# Changing a minibinder against a ZU5 domain-containing protein

The target is a ZU5 domain-containing protein from Myxococcales.

Target sequence: MHAARTALAALVLAATAATGCDLAADRIGPEGGVVISDDGRMALEIPAGALDEAVEITIEVTEGPEGAMAPLYVIEPMGLTFTRPTALVFDYDDEALGGHEPGSLQMVAHRELDWAYLADKKVDAEDQTLTASLMALSPVTVIVED

Starting binder sequence: SEQEKMNKGLRRIYRKIRKAVEKEVREFLEEDYGDELSEEEIEEILDEVRKALKNIMQAIVKLFGEWLAKRNQ

Co-folded model of the target and the binder:
């Protein structure tokens, strides 16, 4: 059992290292796609037609502001505007909620001087996801509002 | 849409795989190398694993998106 689990883990590590080269998977064009944060918890889903040309988009994980329920996700290139709404999907994990209800979570984007709530909030408790809409790239995080 | 449904399914699979891989790699490192690796060093290794897994998932979504586009021509 332990040896088999160790072999599986080593195989997965080798496979992930091999695929880390030359995929250009973070280059998103008019066909749309998905960009995932470095911690795997935040996804930006970009529908077809939201972009006119290919752009490299990344989501970096940085320290979240005091009281936040998630890291601060820095999405580059900042200020990129879509012609159709995109979706941000966050894996909130029930254990990390500290007893707060998933419905109290809000996805917020940093504007020039303040935070703004992202529109079209949806919680899917089966998947443990918080979804919101985004029209322009900006830093985002998750907060609790009781 | 068909793309949104496919992406949701892929995201569910990705989440399960990510959590399973994190668990197995952490257990391996703690059990077999716990005397040599600090908690910080283990987290650094896990960070690289997470990055690799997300790159794979992004590529899979891109390939399936391309396949859907061809199928619908």
């Amino acid at each position: 059992m332990h040896a088999a689990r160790t072999a599986l883990a080593a195989l997965v590590l080798a496979a992930t290292a091999a695929t880390g080269c030359d995929l250009a998977a973070d280059r998103i064009g008019p066909e749309g796609g998905v960009v995932i944060s470095d911690d795997g918890r935040m996804a930006l889903e970009i529908p077809a037609g939201a972009l006119d040309e290919a752009v490299e988009i990344t989501i970096e994980v940085t320290e979240g502001p005091e009281g936040a329920m998630a890291p601060l996700y820095v999405i580059e290139p900042m200020g990129l505007t879509f012609t159709r709404p995109t979706a941000l999907v966050f894996d909130y994990d029930d254990e990390a909620l500290g007893g707060h209800e998933p419905g109290s979570l809000q996805m917020v984007a940093h504007r020039e001087l303040d935070w703004a709530y992202l529109a079209d909030k949806k919680v899917d408790a089966e998947d443990q996801t918080l979804t919101a809409s985004l029209m322009a790239l900006s830093p985002v995080t998750v907060i609790v509002e009781d | 849409s068909e793309q949104e449904k496919m992406n949701k399914g892929l995201r569910r699979i990705y989440r399960k795989i990510r959590k399973a891989v994190e668990k197995e790699v952490r257990e391996f490192l703690e059990e077999d190398y716990g005397d040599e690796l600090s908690e910080e060093e283990i987290e650094e290794i896990l960070d690289e694993v997470r990055k690799a897994l997300k790159n794979i998932m992004q590529a899979i979504v891109k390939l399936f998106g391309e396949w859907l586009a061809k199928r619908n021509q």

The structures and binding effects described here may be plausible, but all are computed rather than measured.

## 1. Asn7 to Arg

Binder Asn7, in helix 1, only grazes target Glu45. The Arg mutant comes out ahead in the prediction and becomes the template, the best design so far, on which the next change is made.

Arg7 forms a salt bridge with Glu45, the pose shifts, and binder Tyr14 leaves target Ile36. The longer side chain may help by reaching the target's strand more easily.

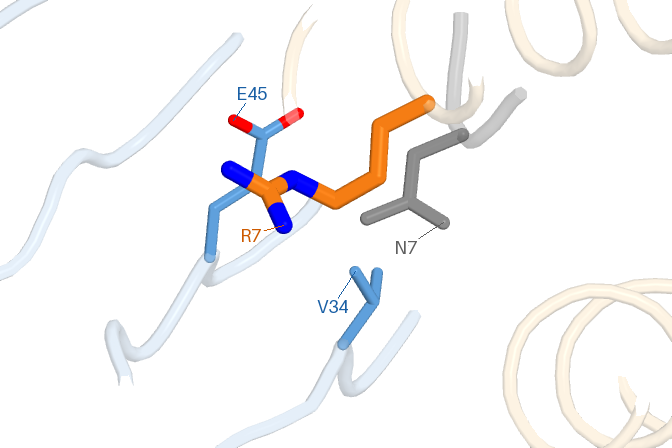
Asn7 to Arg beside target Val34 and Glu45, with the old side chain gray, the new one orange and target residues blue. These views use one predicted model apiece and draw its polar contacts as dashes; a bond that most other predictions lack is treated as absent in the text.

## 2. Val61 to Phe

In helix 2, binder Val61 rests against target Val34. Phe is predicted to boost binding and joins the template.

The ring touches both Val34 and Ile36 of the target, so it probably covers this hydrophobic patch more fully. Binder Tyr14 also regains contact with Ile36, while binder Lys54 loses its hydrogen bond to that residue's backbone.

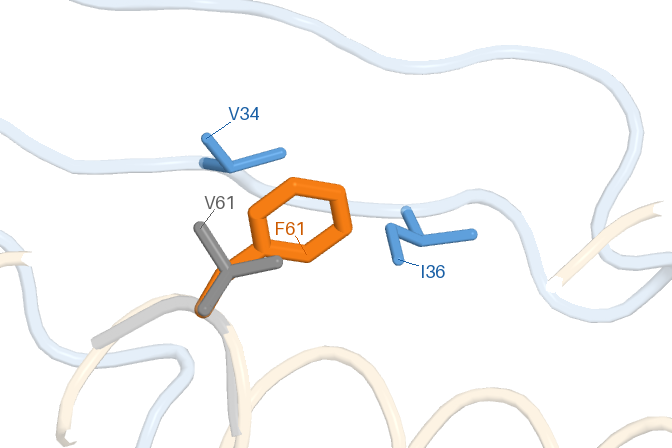
Val61 to Phe with target Val34 and Ile36, the old binder overlaid on the new pose.

## 3. Tyr14 to Asn

Binder Tyr14, in helix 1, lies against target Ile36 and Gly40. Asn brings a predicted gain and is carried forward.

Its amide hydrogen-bonds to the Gly40 backbone, suggesting that a small polar group suits this loop better than a bulky ring. Elsewhere, binder Met57 leaves target Ile36, and binder Arg18 settles against target Arg41 despite their like charges.

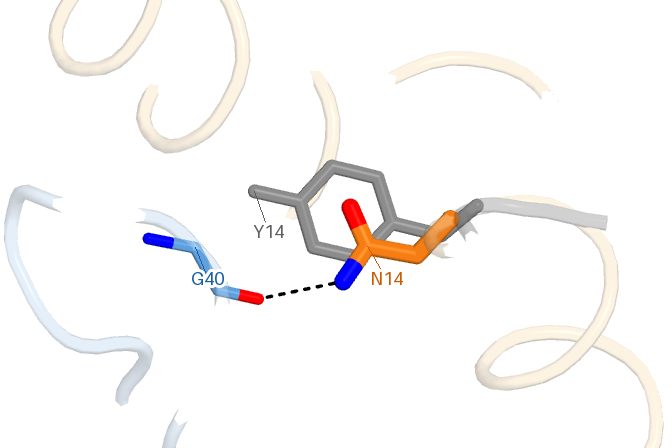
Tyr14 to Asn with target Gly40, the old binder overlaid on the new pose.

## 4. Leu29 to Ala

Binder Leu29, in helix 1, has no lasting contact with the target. Predicted binding is about the same with Ala, so the template keeps Leu. Ala makes no steady contact either, which probably explains the tie.

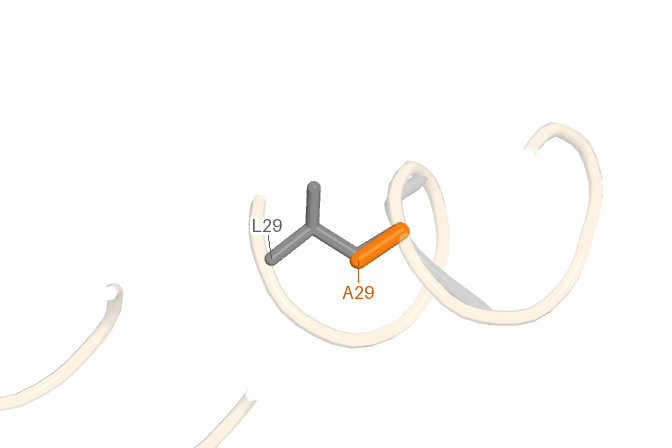
Leu29 to Ala, overlaid on the new pose, with no target residue close enough to draw.

## 5. Arg11 to Val

From helix 1, binder Arg11 forms a salt bridge with target Glu45 and leans on target Val89. This mutant falls far behind in the prediction and is dropped.

Val touches target Val34, Ala43 and Glu45 but cannot pair with a charge. Binder Lys8 also loses its bridges to target Asp124 and Asp127. The new contacts, including a bridge from binder Lys19 to target Asp91, apparently cannot make up for those lost.

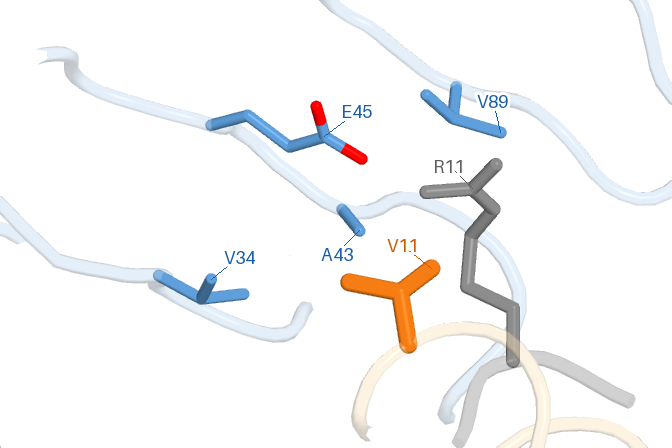
Arg11 to Val with target Val34, Ala43, Glu45 and Val89.

## 6. Glu41 to Thr

Binder Glu41, in helix 2, lies against target Arg5 in a salt bridge. The prediction hardly moves with Thr, and the template stands. Thr gives up the contact, so this bridge seems to contribute little.

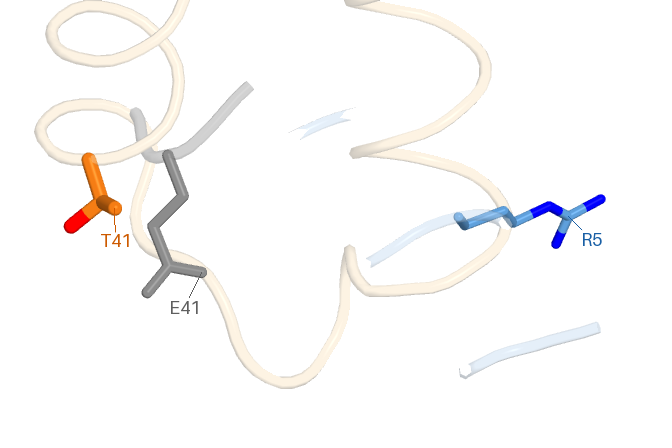
Glu41 to Thr with target Arg5.

## 7. Arg7 to Glu

In the current template, binder Arg7 rests on target Val34 and Glu45. Reversing its charge leaves predicted binding about level, and Arg stays.

Glu touches the same residues, despite the like charge of Glu45, and binder Arg15 gains a bridge to target Asp93. Reach may therefore matter more than charge at position 7, since Arg and Glu are both longer than Asn.

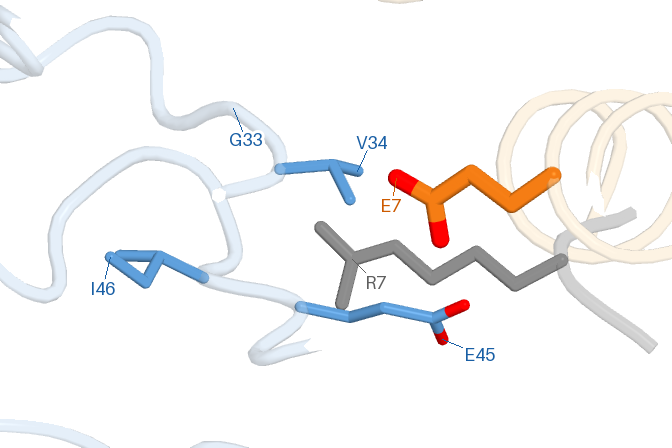
Arg7 to Glu with target Gly33, Val34, Glu45 and Ile46.

## 8. Glu36 to Lys

At the end of helix 1, binder Glu36 just brushes target Ala4. Lys is neutral in the prediction and is not kept. It finds no steady partner, so its charge probably has little to act on.

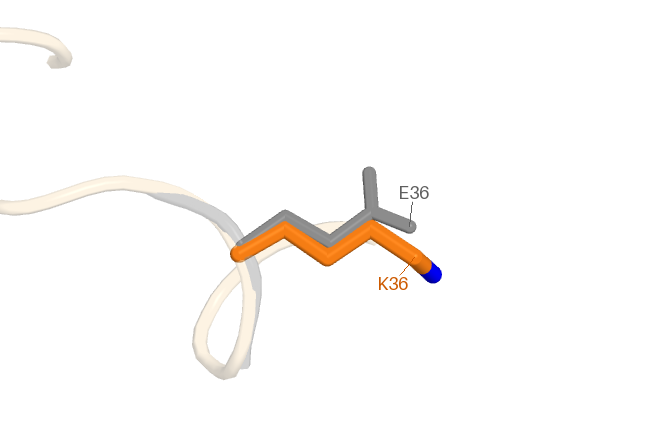
Glu36 to Lys, overlaid on the new pose, with no target residue close enough to draw.

## 9. Glu36 to His

Binder Glu36, with its faint contact to target Ala4, now becomes His. The mutant ties in the prediction, leaving the template as it is. Like Lys, His makes no lasting contact, suggesting a position peripheral to binding.

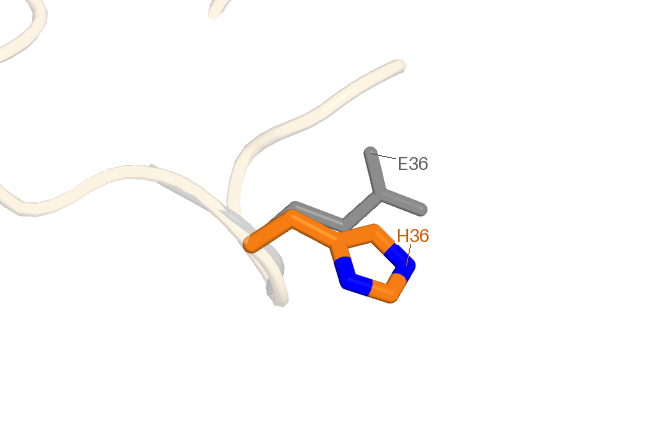
Glu36 to His, overlaid on the new pose, with no target residue in drawing range.

## 10. Tyr33 to Trp

Binder Tyr33, in helix 1, has no steady hold on the target. Trp yields neither a predicted gain nor a loss, and Tyr remains. The larger ring also finds no partner, so its extra surface seems to go unused.

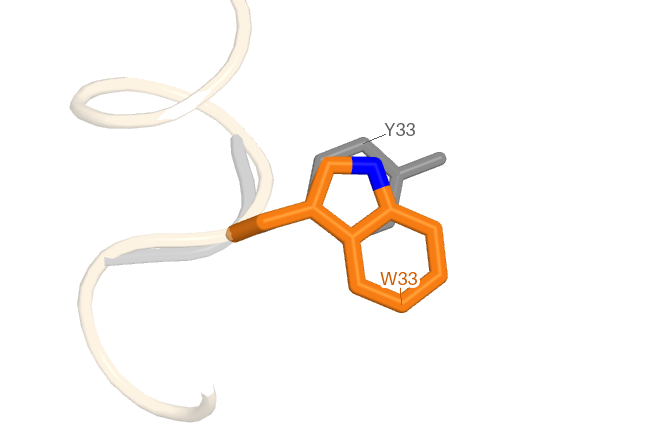
Tyr33 to Trp, overlaid on the new pose, with no target residue near enough to show.

## 11. Arg15 to His

Binder Arg15, in helix 1, lies against target Asp91 and Gln128. It forms a salt bridge with Asp91 and hydrogen bonds with Gln128 and the backbone of target Tyr92. His comes out about even in the prediction, and the template keeps Arg.

His touches only Asp91, to which it hydrogen-bonds. A polar link to that carboxylate may be enough here.

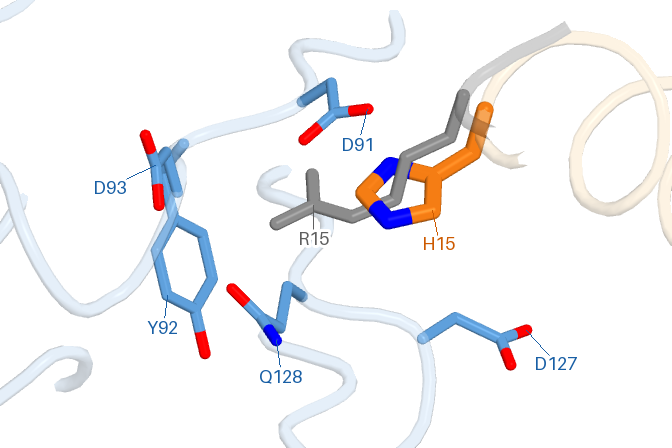
Arg15 to His with target Asp91, Tyr92, Asp93, Asp127 and Gln128.

## 12. Arg15 to Pro

The same binder Arg15, partner of target Asp91, Tyr92 and Gln128, becomes Pro. The change is predicted to diminish binding sharply and is discarded.

Pro touches Asp91 without a hydrogen bond, and binder Lys8 loses its bridges to target Asp124 and Asp127. Since His is tolerated, losing Arg is unlikely to be the whole cause. Pro offers no polar side chain and, lacking a backbone NH, probably distorts the helix.

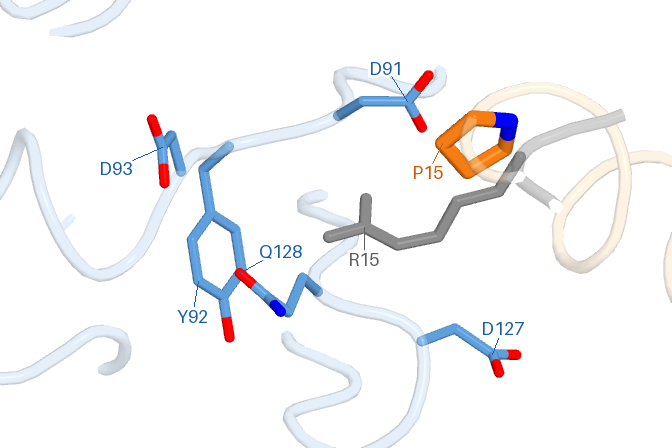
Arg15 to Pro with target Asp91, Tyr92, Asp93, Asp127 and Gln128.

## 13. Lys54 to Leu

Binder Lys54, in helix 2, runs along target Ile36, Ser37 and Asp38, forming a salt bridge with the last. Leu gives a large predicted loss, so Lys stays.

The mutant cannot be placed reliably on the target, leaving no contacts to explain the result. One possibility is that a branched hydrophobic side chain suits this acidic loop poorly.

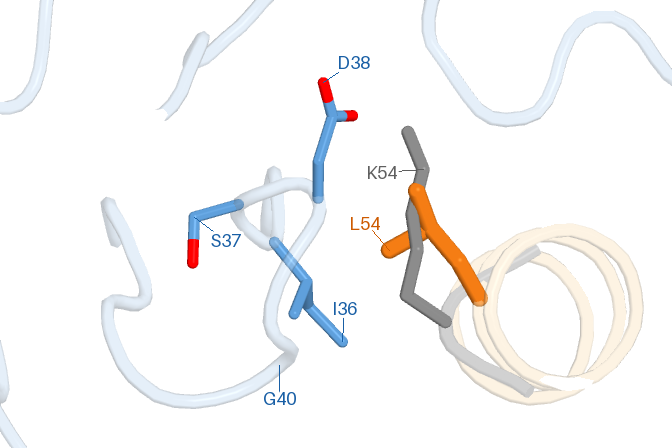
Lys54 to Leu with target Ile36, Ser37, Asp38 and Gly40.

## 14. Lys51 to Tyr

Binder Lys51, in helix 2, touches target Asp38, and their backbones share a hydrogen bond. Predicted binding is essentially unchanged with Tyr, which is not adopted.

Tyr preserves both interactions, and binder Arg15 gains a bridge to target Asp93. A bond between backbones plausibly depends little on the side chain.

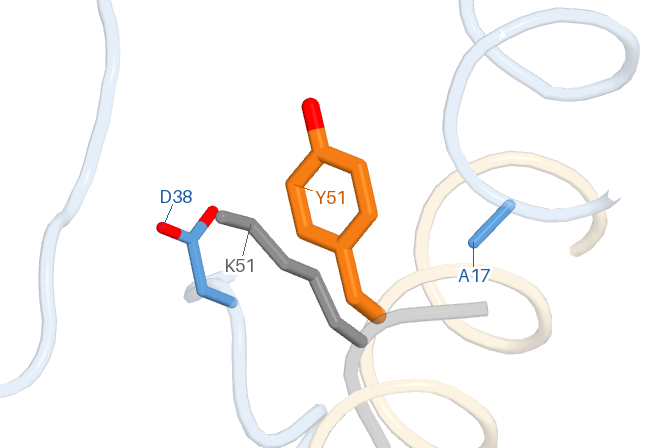
Lys51 to Tyr with target Ala17 and Asp38.

## 15. Arg18 to Ala

Binder Arg18, in helix 1, sits against target Gly40 and the like-charged Arg41 while forming a salt bridge with target Asp91. The Ala mutant comes out far behind in the prediction and is set aside.

Ala has no steady target contact. Binder Asn14 also loses its bond to Gly40, and binder Arg15 trades target Gln128 for the backbone of target Asp127. Arg18 thus appears both to grip Asp91 and to keep its neighbors in position.

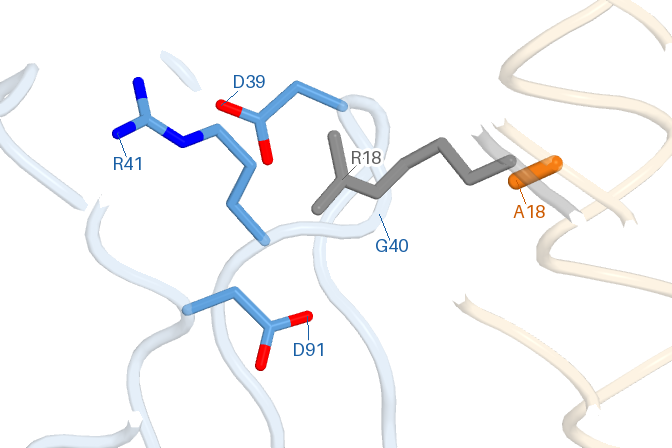
Arg18 to Ala with target Asp39, Gly40, Arg41 and Asp91.

## 16. Arg11 to Pro

Binder Arg11, which pairs with target Glu45 and touches target Val89, now becomes Pro. A large predicted loss follows, and the template is retained.

Pro touches both residues but forms no salt bridge, and binder Lys8 loses target Asp124 and Asp127. New contacts, such as binder Leu10 with target Val34, do not appear to compensate. Helix strain may contribute, but the similar result with Val points to the missing long, positive side chain.

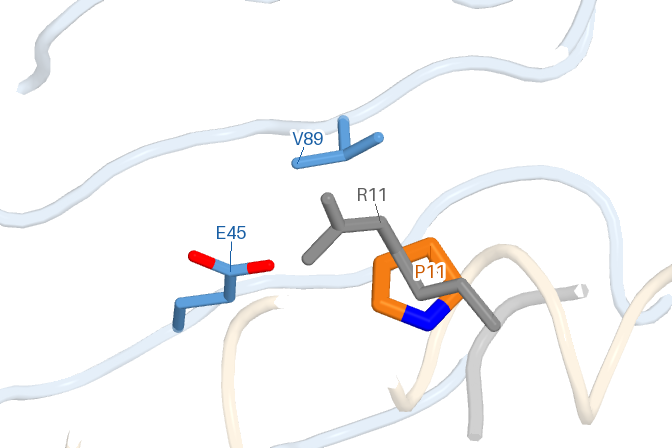
Arg11 to Pro with target Glu45 and Val89.

## 17. Arg50 to Lys

Binder Arg50, in helix 2, leans on target Asp39. Lys makes no appreciable difference to the prediction, so Arg stays. Lys keeps the contact, probably because it too is long and positive, and binder Arg15 gains a bridge to target Asp93.

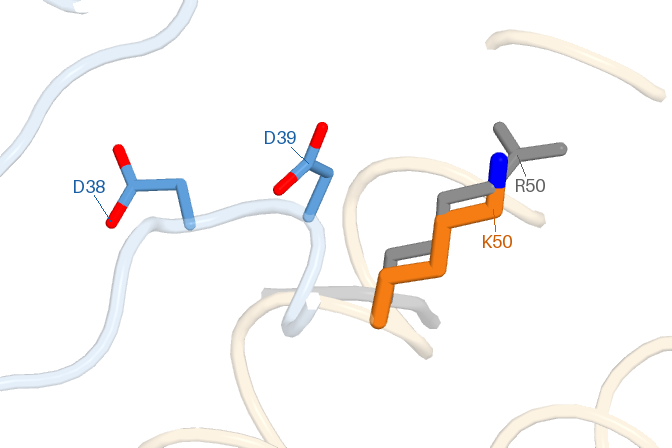
Arg50 to Lys with target Asp38 and Asp39.

## The final design and what the target wants

The best design is mutant 3, which combines Asn7 to Arg, Val61 to Phe and Tyr14 to Asn. It comes out far ahead of the starting binder in the prediction, and its interface is modelled with confidence.

Final sequence: SEQEKMRKGLRRINRKIRKAVEKEVREFLEEDYGDELSEEEIEEILDEVRKALKNIMQAIFKLFGEWLAKRNQ

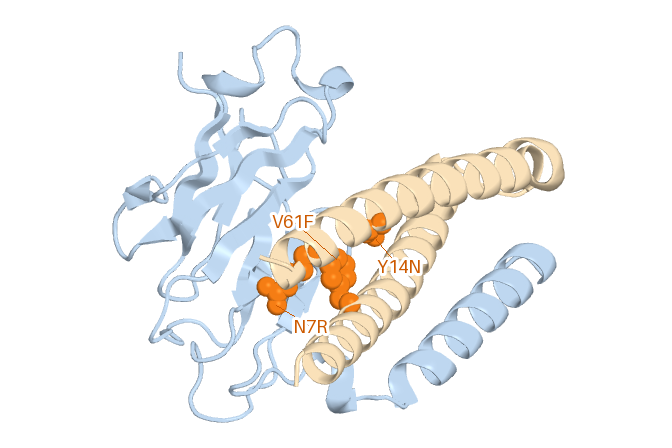
The final complex, with the target pale blue, the binder pale orange and side chains that differ from the start as orange spheres.

The predictions favor a positively charged face on binder helix 1, above all Arg11 against target Glu45 and Arg18 against target Asp91. Binder Lys8 may help too: its bridges to target Asp124 and Asp127 vanish in several large predicted losses, though it is never changed itself. On the same helix, position 15 accepts Arg or His, position 14 does better with small, polar Asn than with Tyr, and position 7 takes a long side chain of either charge.

On binder helix 2, the predictions favor Lys54 beside target Asp38 and aromatic Phe61 over target Val34 and Ile36. The changes tried at binder positions 29, 33, 36, 41, 50 and 51 matter little. What the predictions disfavor is Pro in the contact stretch of helix 1, and trading binder Arg11, Arg18 or Lys54 for a shorter, nonpolar side chain.